Designing a nanobody against a Lachnospiraceae RNA-binding protein

The target was an RNA-binding protein from a Lachnospiraceae bacterium, possibly a single domain of it. The site combined a loop with neighbouring helices, where hydrophobic side chains lay among charged ones.

Target sequence: MKGEFAGSVSGHDKGRIYVIIEEHEDSVMLCDGKHRTLDRLKKKNRKHVQIVKRHIFNEVIIEKLSGGEEVTDEEIKRAIRLYCRERGNDSILKGDRTGSN

Starting nanobody: QVQLVESGGGLVQAGGSLRLSCAASGSTSSIYAMGWYRQAPGKERELVAAIQNSPSSTYYADSVKGRFTISRDNAKNTVYLQMNSLKPEDTAVYYCAAADIEVMQVYWGQGTQVTVSS

This is the structural model for those sequences.
């Protein structure tokens, strides 16, 4: 799951898209490069996120995270914005905005 | 600027094979992943296979696992999609895609038609 896009399905941030940065037994650590940066990851229960369809930019993020290359908040923010613009929302992304500037 | 040129599509009988090629040219130093999407009439475009800049890391959609193989020739800036055991549901326009991290965009090829007859 590390490097994949995930949508929040519950709570105050329902419908928001993140990148999964860390994966733990019952939780995931999330970044959107904006409200939750790489130095301020958001922790959510696994049950409260859903993996969205694979996008070619996931391959970029997965490569960087796996290969020890530095990924940046700007790259994460822009990747999420691109995904939201190109694909539209999955059924779990009610109220999602197209990655505000 | 990155230009992607696809080739290798065509008509083939079910059970047959095709090999797609996608040659990338231009400013390719910021391309971190390349892959193939397909779009059948009336359907959304879907990612079929992708290959990362790092060695051997690949993605396949479940519908093509074990039948399709993506590979890369870095010397030629070319990616290939070997498609075996083709089925009528593989009929689609196949598009090469390249993910550019510097400009945060996807470059697209023109598309090549693959038609699998029963």
């Amino acid at each position: 799951m590390k490097g994949e896009f995930a949508g929040s399905v519950s709570g105050h941030d329902k419908g928001r898209i993140y990148v999964i940065i860390e994966e733990h037994e019952d939780s995931v650590m999330l970044c959107d490069g904006k409200h939750r940066t790489l130095d301020r990851l958001k922790k959510k229960n696994r049950k409260h996120v859903q993996i969205v369809k694979r996008h070619i930019f996931n391959e970029v993020i997965i490569e960087k995270l796996s290969g020890g290359e530095e990924v940046t908040d700007e790259e994460i923010k822009r990747a999420i914005r691109l995904y939201c613009r190109e694909r539209g929302n999955d059924s779990i992304l009610k109220g999602d905005r197209t990655g505000s500037n | 600027q990155v230009q992607l040129v696809e080739s290798g599509g065509g008509l083939v009988q079910a059970g047959g094979s095709l090999r797609l090629s996608c040659a990338a040219s231009g400013s390719t130093s910021s391309i971190y992943a390349m892959g193939w999407y397909r779009q059948a009439p009336g359907k959304e475009r879907e990612l079929v296979a992708a290959i990362q800049n790092s060695p051997s890391s690949t993605y396949y959609a479940d519908s093509v696992k074990g039948r399709f193989t993506i590979s890369r020739d870095n010397a030629k800036n070319t990616v290939y999609l070997q498609m075996n055991s083709l089925k009528p549901e593989d009929t689609a326009v196949y598009y090469c895609a390249a993910a550019d991290i510097e400009v945060m965009q996807v470059y697209w090829g023109q598309g090549t038609q693959v038609t699998v007859s029963s």

Residues are numbered sequentially along each chain, without an antibody numbering scheme. All structures and binding outcomes here were predicted by a computer model, and none was measured.

At the start, the binder's framework Y37 hydrogen-bonded to the backbone of target I56, while CDR2 residues Q52 and S54 bonded to target E59 and E63. In CDR3, A99 and V106 lay against target I56 and F57. Each round mutated the baseline, meaning the best nanobody so far.

Round 1 combined A33V, N53I and M104E, and was predicted to bind far worse. Binder M104 had rested against target F57, E75, R78 and A79, so glutamate put a charge into a partly nonpolar contact. The model could not place the variant reliably, leaving the cause open.

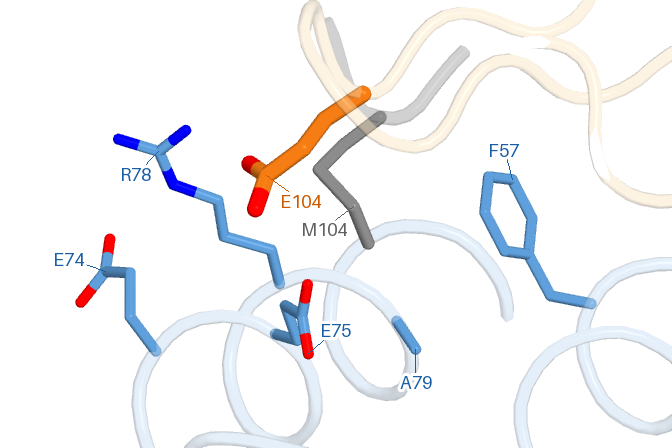
M104E on the earlier pose near target F57, E75 and R78, with the old side chain gray, the new one orange and target residues blue. These views use one predicted model apiece and draw its polar contacts as dashes; the text follows the consensus of the predictions, so the two can differ.

Round 2 tried G35L, Y59F and Q105L, giving a large predicted loss. Binder G35 had grazed target I56, Y59 had lain against target R54, and Q105 had skirted target F57 and L82. No dependable pose emerged; leucine may have been too bulky for the glycine's place.

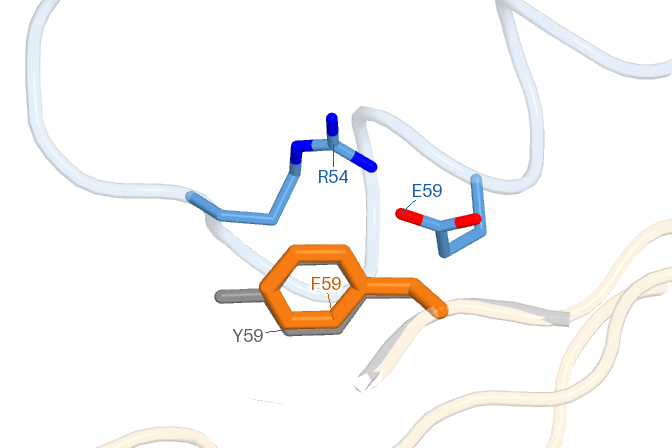
Y59F overlaid on the earlier pose, beside target R54 and E59.

In round 3, S54T, Y59I and A97G made the modelled interaction much weaker. Isoleucine removed the flat ring that had met target R54, while threonine added a branch where binder S54's backbone bonded to target E63. With the pose uncertain, neither could be blamed.

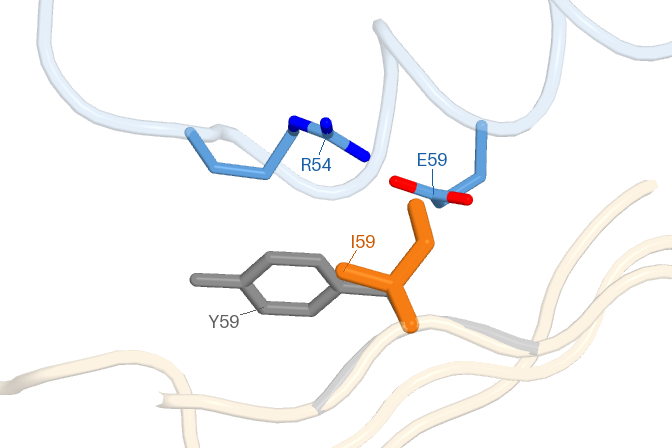
Y59I on the earlier pose, with target R54 and E59.

Round 4, with Y32I, A50R and N53K, underperformed badly in silico. Binder Y32 had covered target V60 and K64, and A50 had sat against target E59. Arginine might have paired with that glutamate, but perhaps lacked room. No credible complex was found.

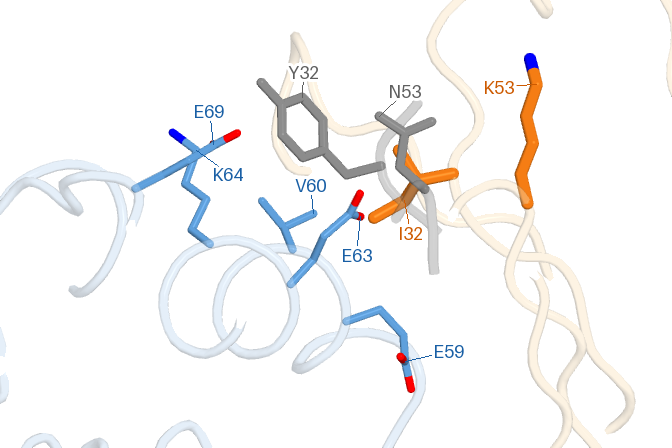
Y32I and N53K near target V60, E63 and K64.

Round 5 paired A50G with A97T and was predicted to diminish binding sharply. Glycine removed the methyl group that had touched target E59, and threonine enlarged a residue at the edge of target I56. These small changes left no trustworthy pose, perhaps because the fit there was close.

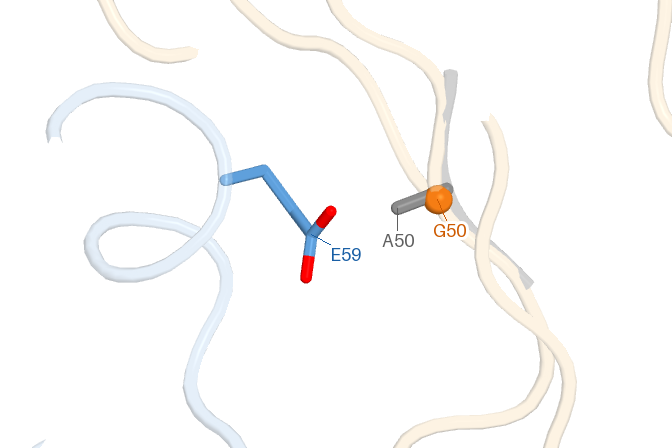
A50G superimposed on the earlier pose, next to target E59.

Round 6 introduced Y32I, Y59W and V106L, and was predicted to bind worse. The original side chains had met target V60 and K64, R54, and I56 and F57, respectively. All three contact points changed shape, and the binder's placement became uncertain.

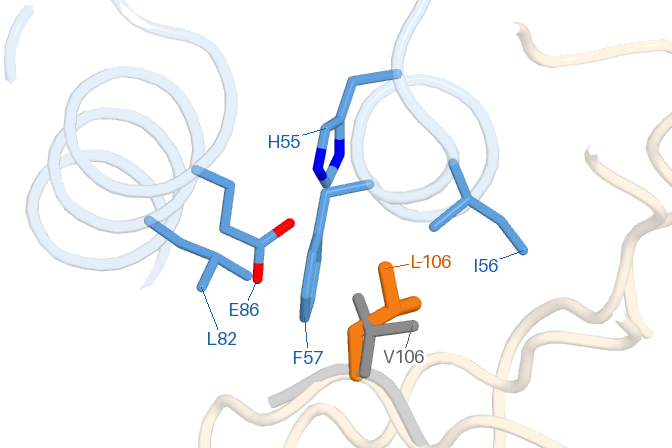
V106L on the earlier pose, near target I56, F57 and L82.

For round 7, G35P, A99F and V106L produced a steep predicted loss. Binder A99 and V106 had shared target I56 and F57. Enlarging both might have crowded that patch, and proline might have distorted the strand at position 35, but no reliable structure was available to check.

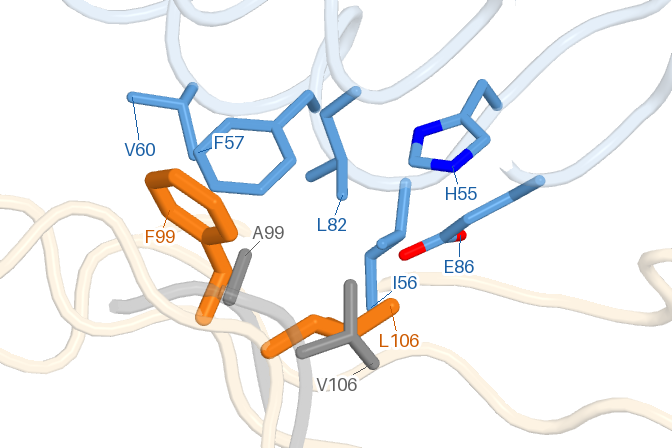
A99F and V106L overlaid on the earlier pose, around target I56 and F57.

Round 8 brought G35N and N53L, and the modelled interaction became far weaker. The original residues had only brushed target I56 and E63, so lost contacts hardly explained the unresolved pose. Asparagine may have needed space that glycine had left free.

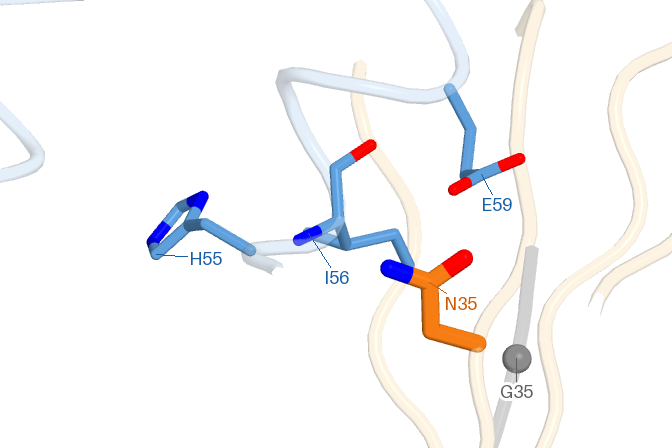
G35N on the earlier pose, beside target H55, I56 and E59.

Round 9 combined P55S and Q105E and was predicted to bind far better, becoming the baseline. Binder position 55, previously without a stable contact, now made a backbone hydrogen bond to target E63. Serine has the backbone NH that proline lacks, which could explain this. Binder E105 went from skirting target F57 and L82 to forming a salt bridge with target R85, although framework E44 lost its bridge to target R87. Either mutation, or both, could have supplied the gain.

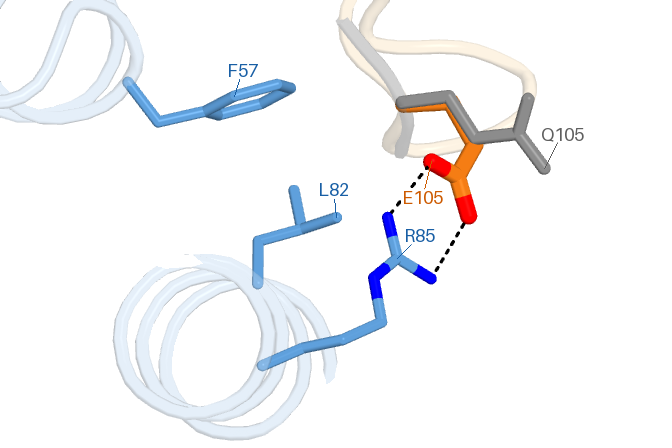
Q105E near target F57, L82 and R85, with the old binder laid onto the new pose.

Round 10, carrying I101L, M104E and V106S, outperformed the baseline in silico and replaced it. The pose shifted. Binder L101 kept the contact with target V60, extended to target E75, R78 and A79, and made a backbone hydrogen bond to R78. Binder E104 left target F57, forming a salt bridge with target R81 and a backbone bond to R85. Binder S106 gave up target I56 but hydrogen-bonded to target E86, while framework Y37 gained a bond to target H55.

M104E had also appeared in round 1, so its value probably depended on its companions. Here leucine took over some of methionine's former contacts, perhaps freeing glutamate to face the basic helix.

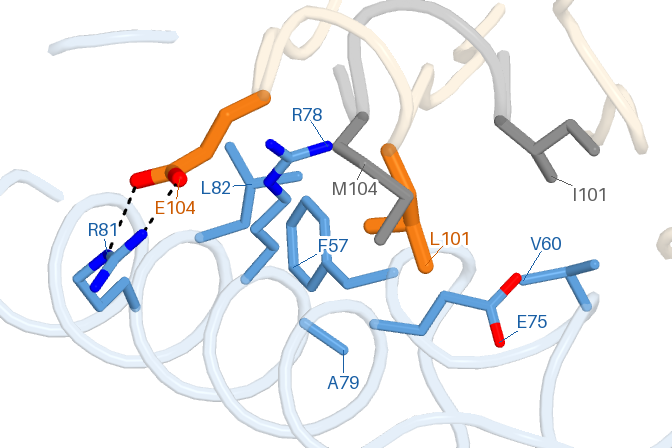
M104E and I101L among target V60, R78, A79, R81 and L82.

In round 11, S57R, E104Y and E105M led to a large predicted loss. Binder R57 gained a salt bridge to target E63, but Y104 lost the links to target R81 and R85, and M105 only grazed target F57 and L82. The pose moved, and binder L101 lost its backbone bond to target R78. Removing negative charge beside this basic helix plausibly outweighed the new bridge.

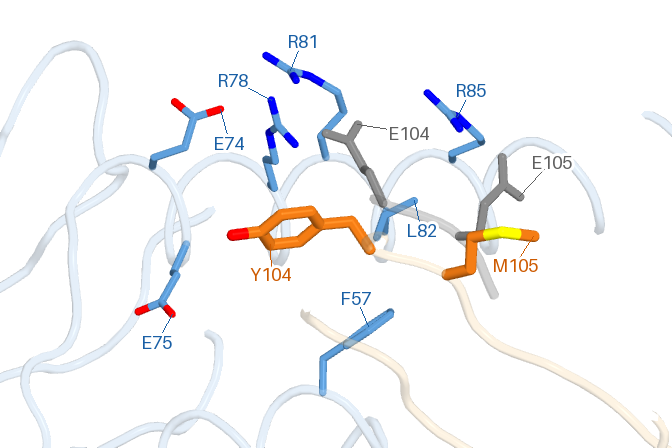
E104Y and E105M near target R78, R81, L82 and R85.

Round 12 tested S55L, Y59F and E105D, which were predicted to diminish binding greatly. Leucine lacked the hydroxyl with which binder S55 could bond to target E63, and aspartate shortened a side chain that by now only just reached target R85. The model settled on no convincing arrangement.

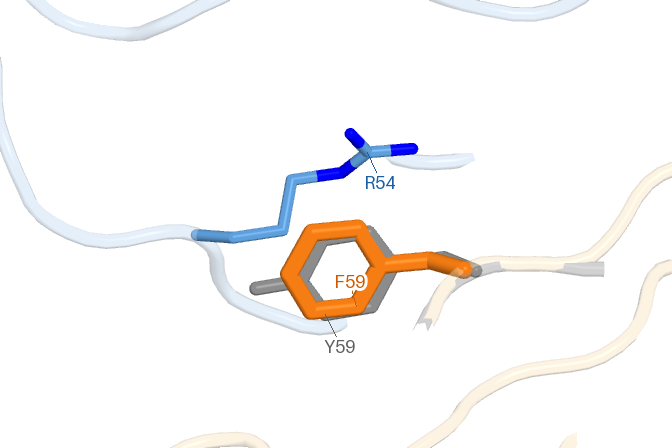
Y59F superimposed on the earlier pose, against target R54.

Round 13, with Q52K, E102Q and S106F, was predicted to bind much worse. Binder Q52 had hydrogen-bonded to target E59, E102's backbone to target R78, and S106 to target E86. Phenylalanine could not preserve that last side-chain bond, though without a clear pose its share of the loss was unknown.

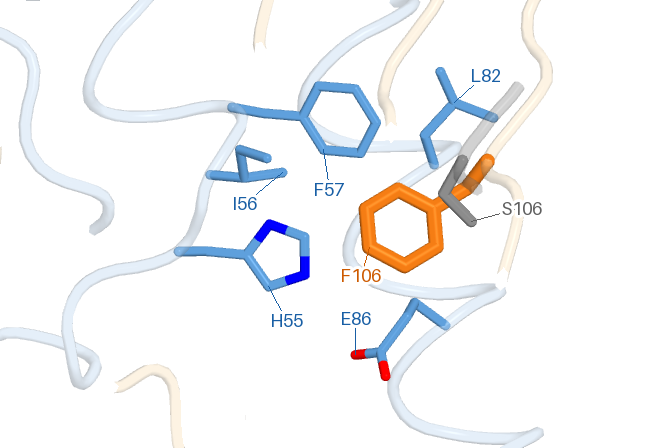
S106F beside target F57, L82 and E86.

Round 14 made S55G, S57P and Y59F, leaving predicted binding about level and the baseline unchanged. Binder positions 55 and 57 let go of target E63, and Q52 lost its bond to the backbone of target E59. New bonds from binder T58 to target R54 and E59 may have compensated. Binder F59 still lay against target R54, suggesting that the tyrosine hydroxyl was dispensable and that Y59F alone did not explain rounds 2 and 12.

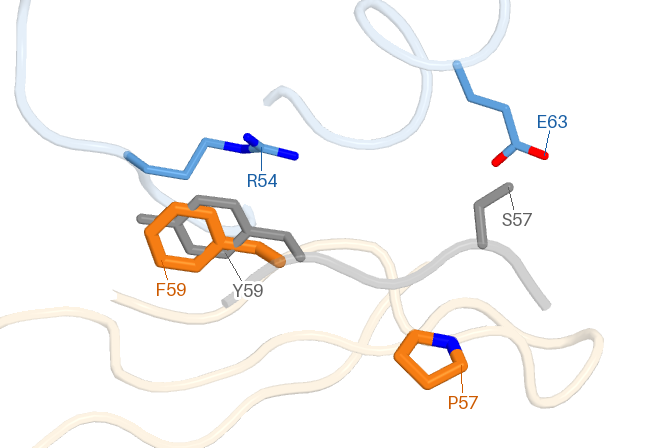
Y59F and S57P with target R54 and E63.

With G35I, A97N and S106W, round 15 fell far short of the baseline in silico. Two small binder residues bordering target I56 grew larger, and tryptophan displaced the serine bonded to target E86. Crowding was a plausible reason, but the complex could not be modelled with confidence.

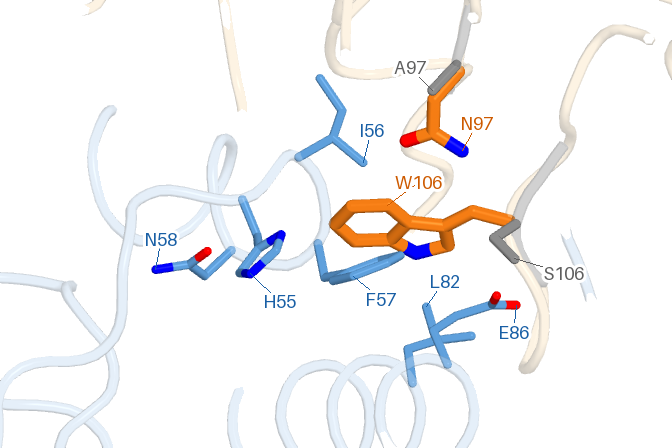
S106W and A97N on the earlier pose, near target I56, F57 and E86.

Round 16 combined Y32H, S57T and Y59K, and the modelled interaction weakened greatly. Binder H32 stayed against target V60, T57 gained a hydrogen bond to target E63, and K59 traded packing on target R54 for a salt bridge to target E59. Meanwhile, framework Y37 lost target H55, and E44 lost a bridge to target K53. The new polar contacts apparently did not repay a looser hold on the loop.

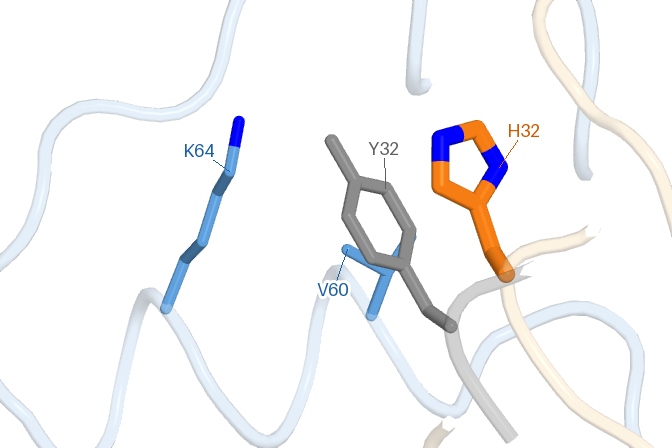
Y32H next to target V60 and K64.

Round 17 tried S55P, Y59N and D100N, for a heavy predicted loss. Proline removed the serine bonded to target E63, asparagine replaced the ring against target R54, and binder D100, which had merely grazed target L82, lost its charge. The pose was too uncertain to separate these effects.

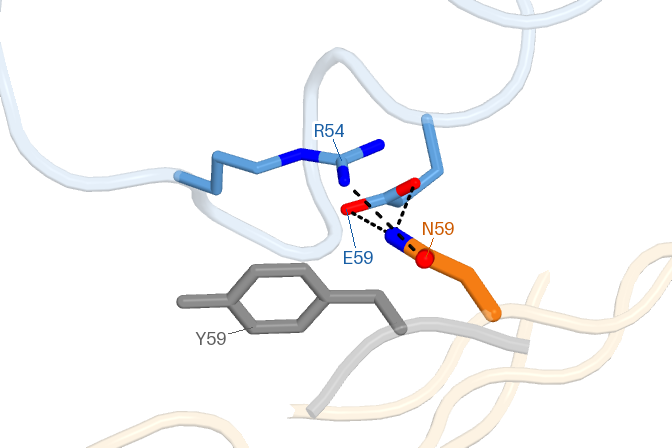
Y59N overlaid on the earlier pose, near target R54 and E59.

In round 18, A33V, M34V and Q52R were predicted to boost binding, and all were carried forward. Binder V33 kept alanine's contacts with target I56 and E59, while V34 lost a marginal touch on I56. Binder R52 retained the bond to target E59's backbone and formed a salt bridge with its side chain. That pairing may have outweighed the nearby like charge of target R54 and some lost packing on target F57 and V60. Lysine here had accompanied a loss in round 13, so positive charge was no guarantee.

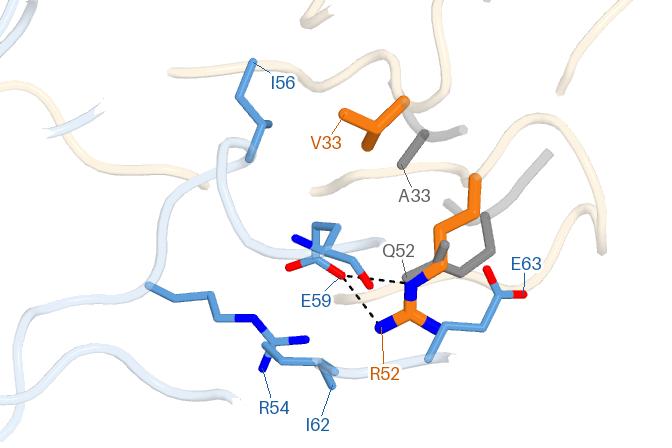
Q52R and A33V around target R54, I56, E59 and E63.

Round 19 introduced Y32N, S54R and A99L, and gave a predicted gain that made it the baseline. Binder R54 reached target E63 and E69 with salt bridges and lay against target K64, where serine had scarcely touched E63. Binder L99 extended alanine's contact with target I56 to F57 and L82, suggesting room for a flexible hydrophobic side chain, although phenylalanine had been part of round 7's loss. In exchange, binder N32 lost tyrosine's bond to target F57's backbone, and E102 lost its bond to target R78. Binder L101 regained target V60 but left E75 and A79.

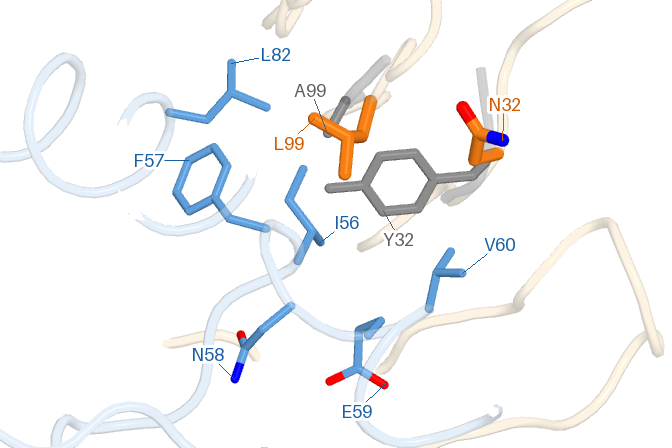
A99L and Y32N near target I56, F57, V60 and L82.

This design was the best overall, with a confidently modelled interface, and was predicted to bind far better than the start. It carried Y32N, A33V, M34V, Q52R, S54R, P55S, A99L, I101L, M104E, Q105E and V106S.

Final nanobody: QVQLVESGGGLVQAGGSLRLSCAASGSTSSINVVGWYRQAPGKERELVAAIRNRSSSTYYADSVKGRFTISRDNAKNTVYLQMNSLKPEDTAVYYCAALDLEVEESYWGQGTQVTVSS

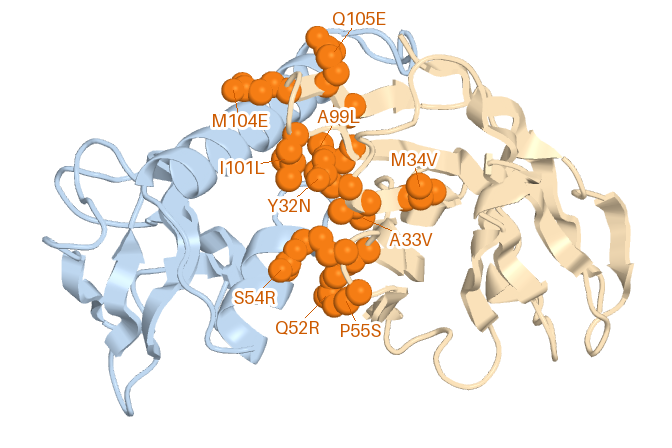
The final complex, with the target pale blue, the binder pale orange and side chains that differ from the start as orange spheres.

The predictions favored a hydrophobic centre flanked by matched charges, though mutations always came in groups and individual roles remain inferences. At the centre, target I56, F57, V60 and L82 suited aliphatic side chains, supplied by binder V33, L99 and L101. Binder Y37, L47 and an aromatic ring at 59 held the target loop from R54 to I56, with binder E44 pairing with target K53.

On the acidic flank, target E59, E63 and E69 suited arginines at binder positions 52 and 54, supported by serines at 55 and 57. Along the helix bearing target R78, R81 and R85, the predictions favored glutamate at binder 104 and probably 105, with a small hydroxyl at 106 for target E86. They argued against replacing binder G35, A50 or A97, putting large rings at 106, and gaining a salt bridge at the cost of established contacts.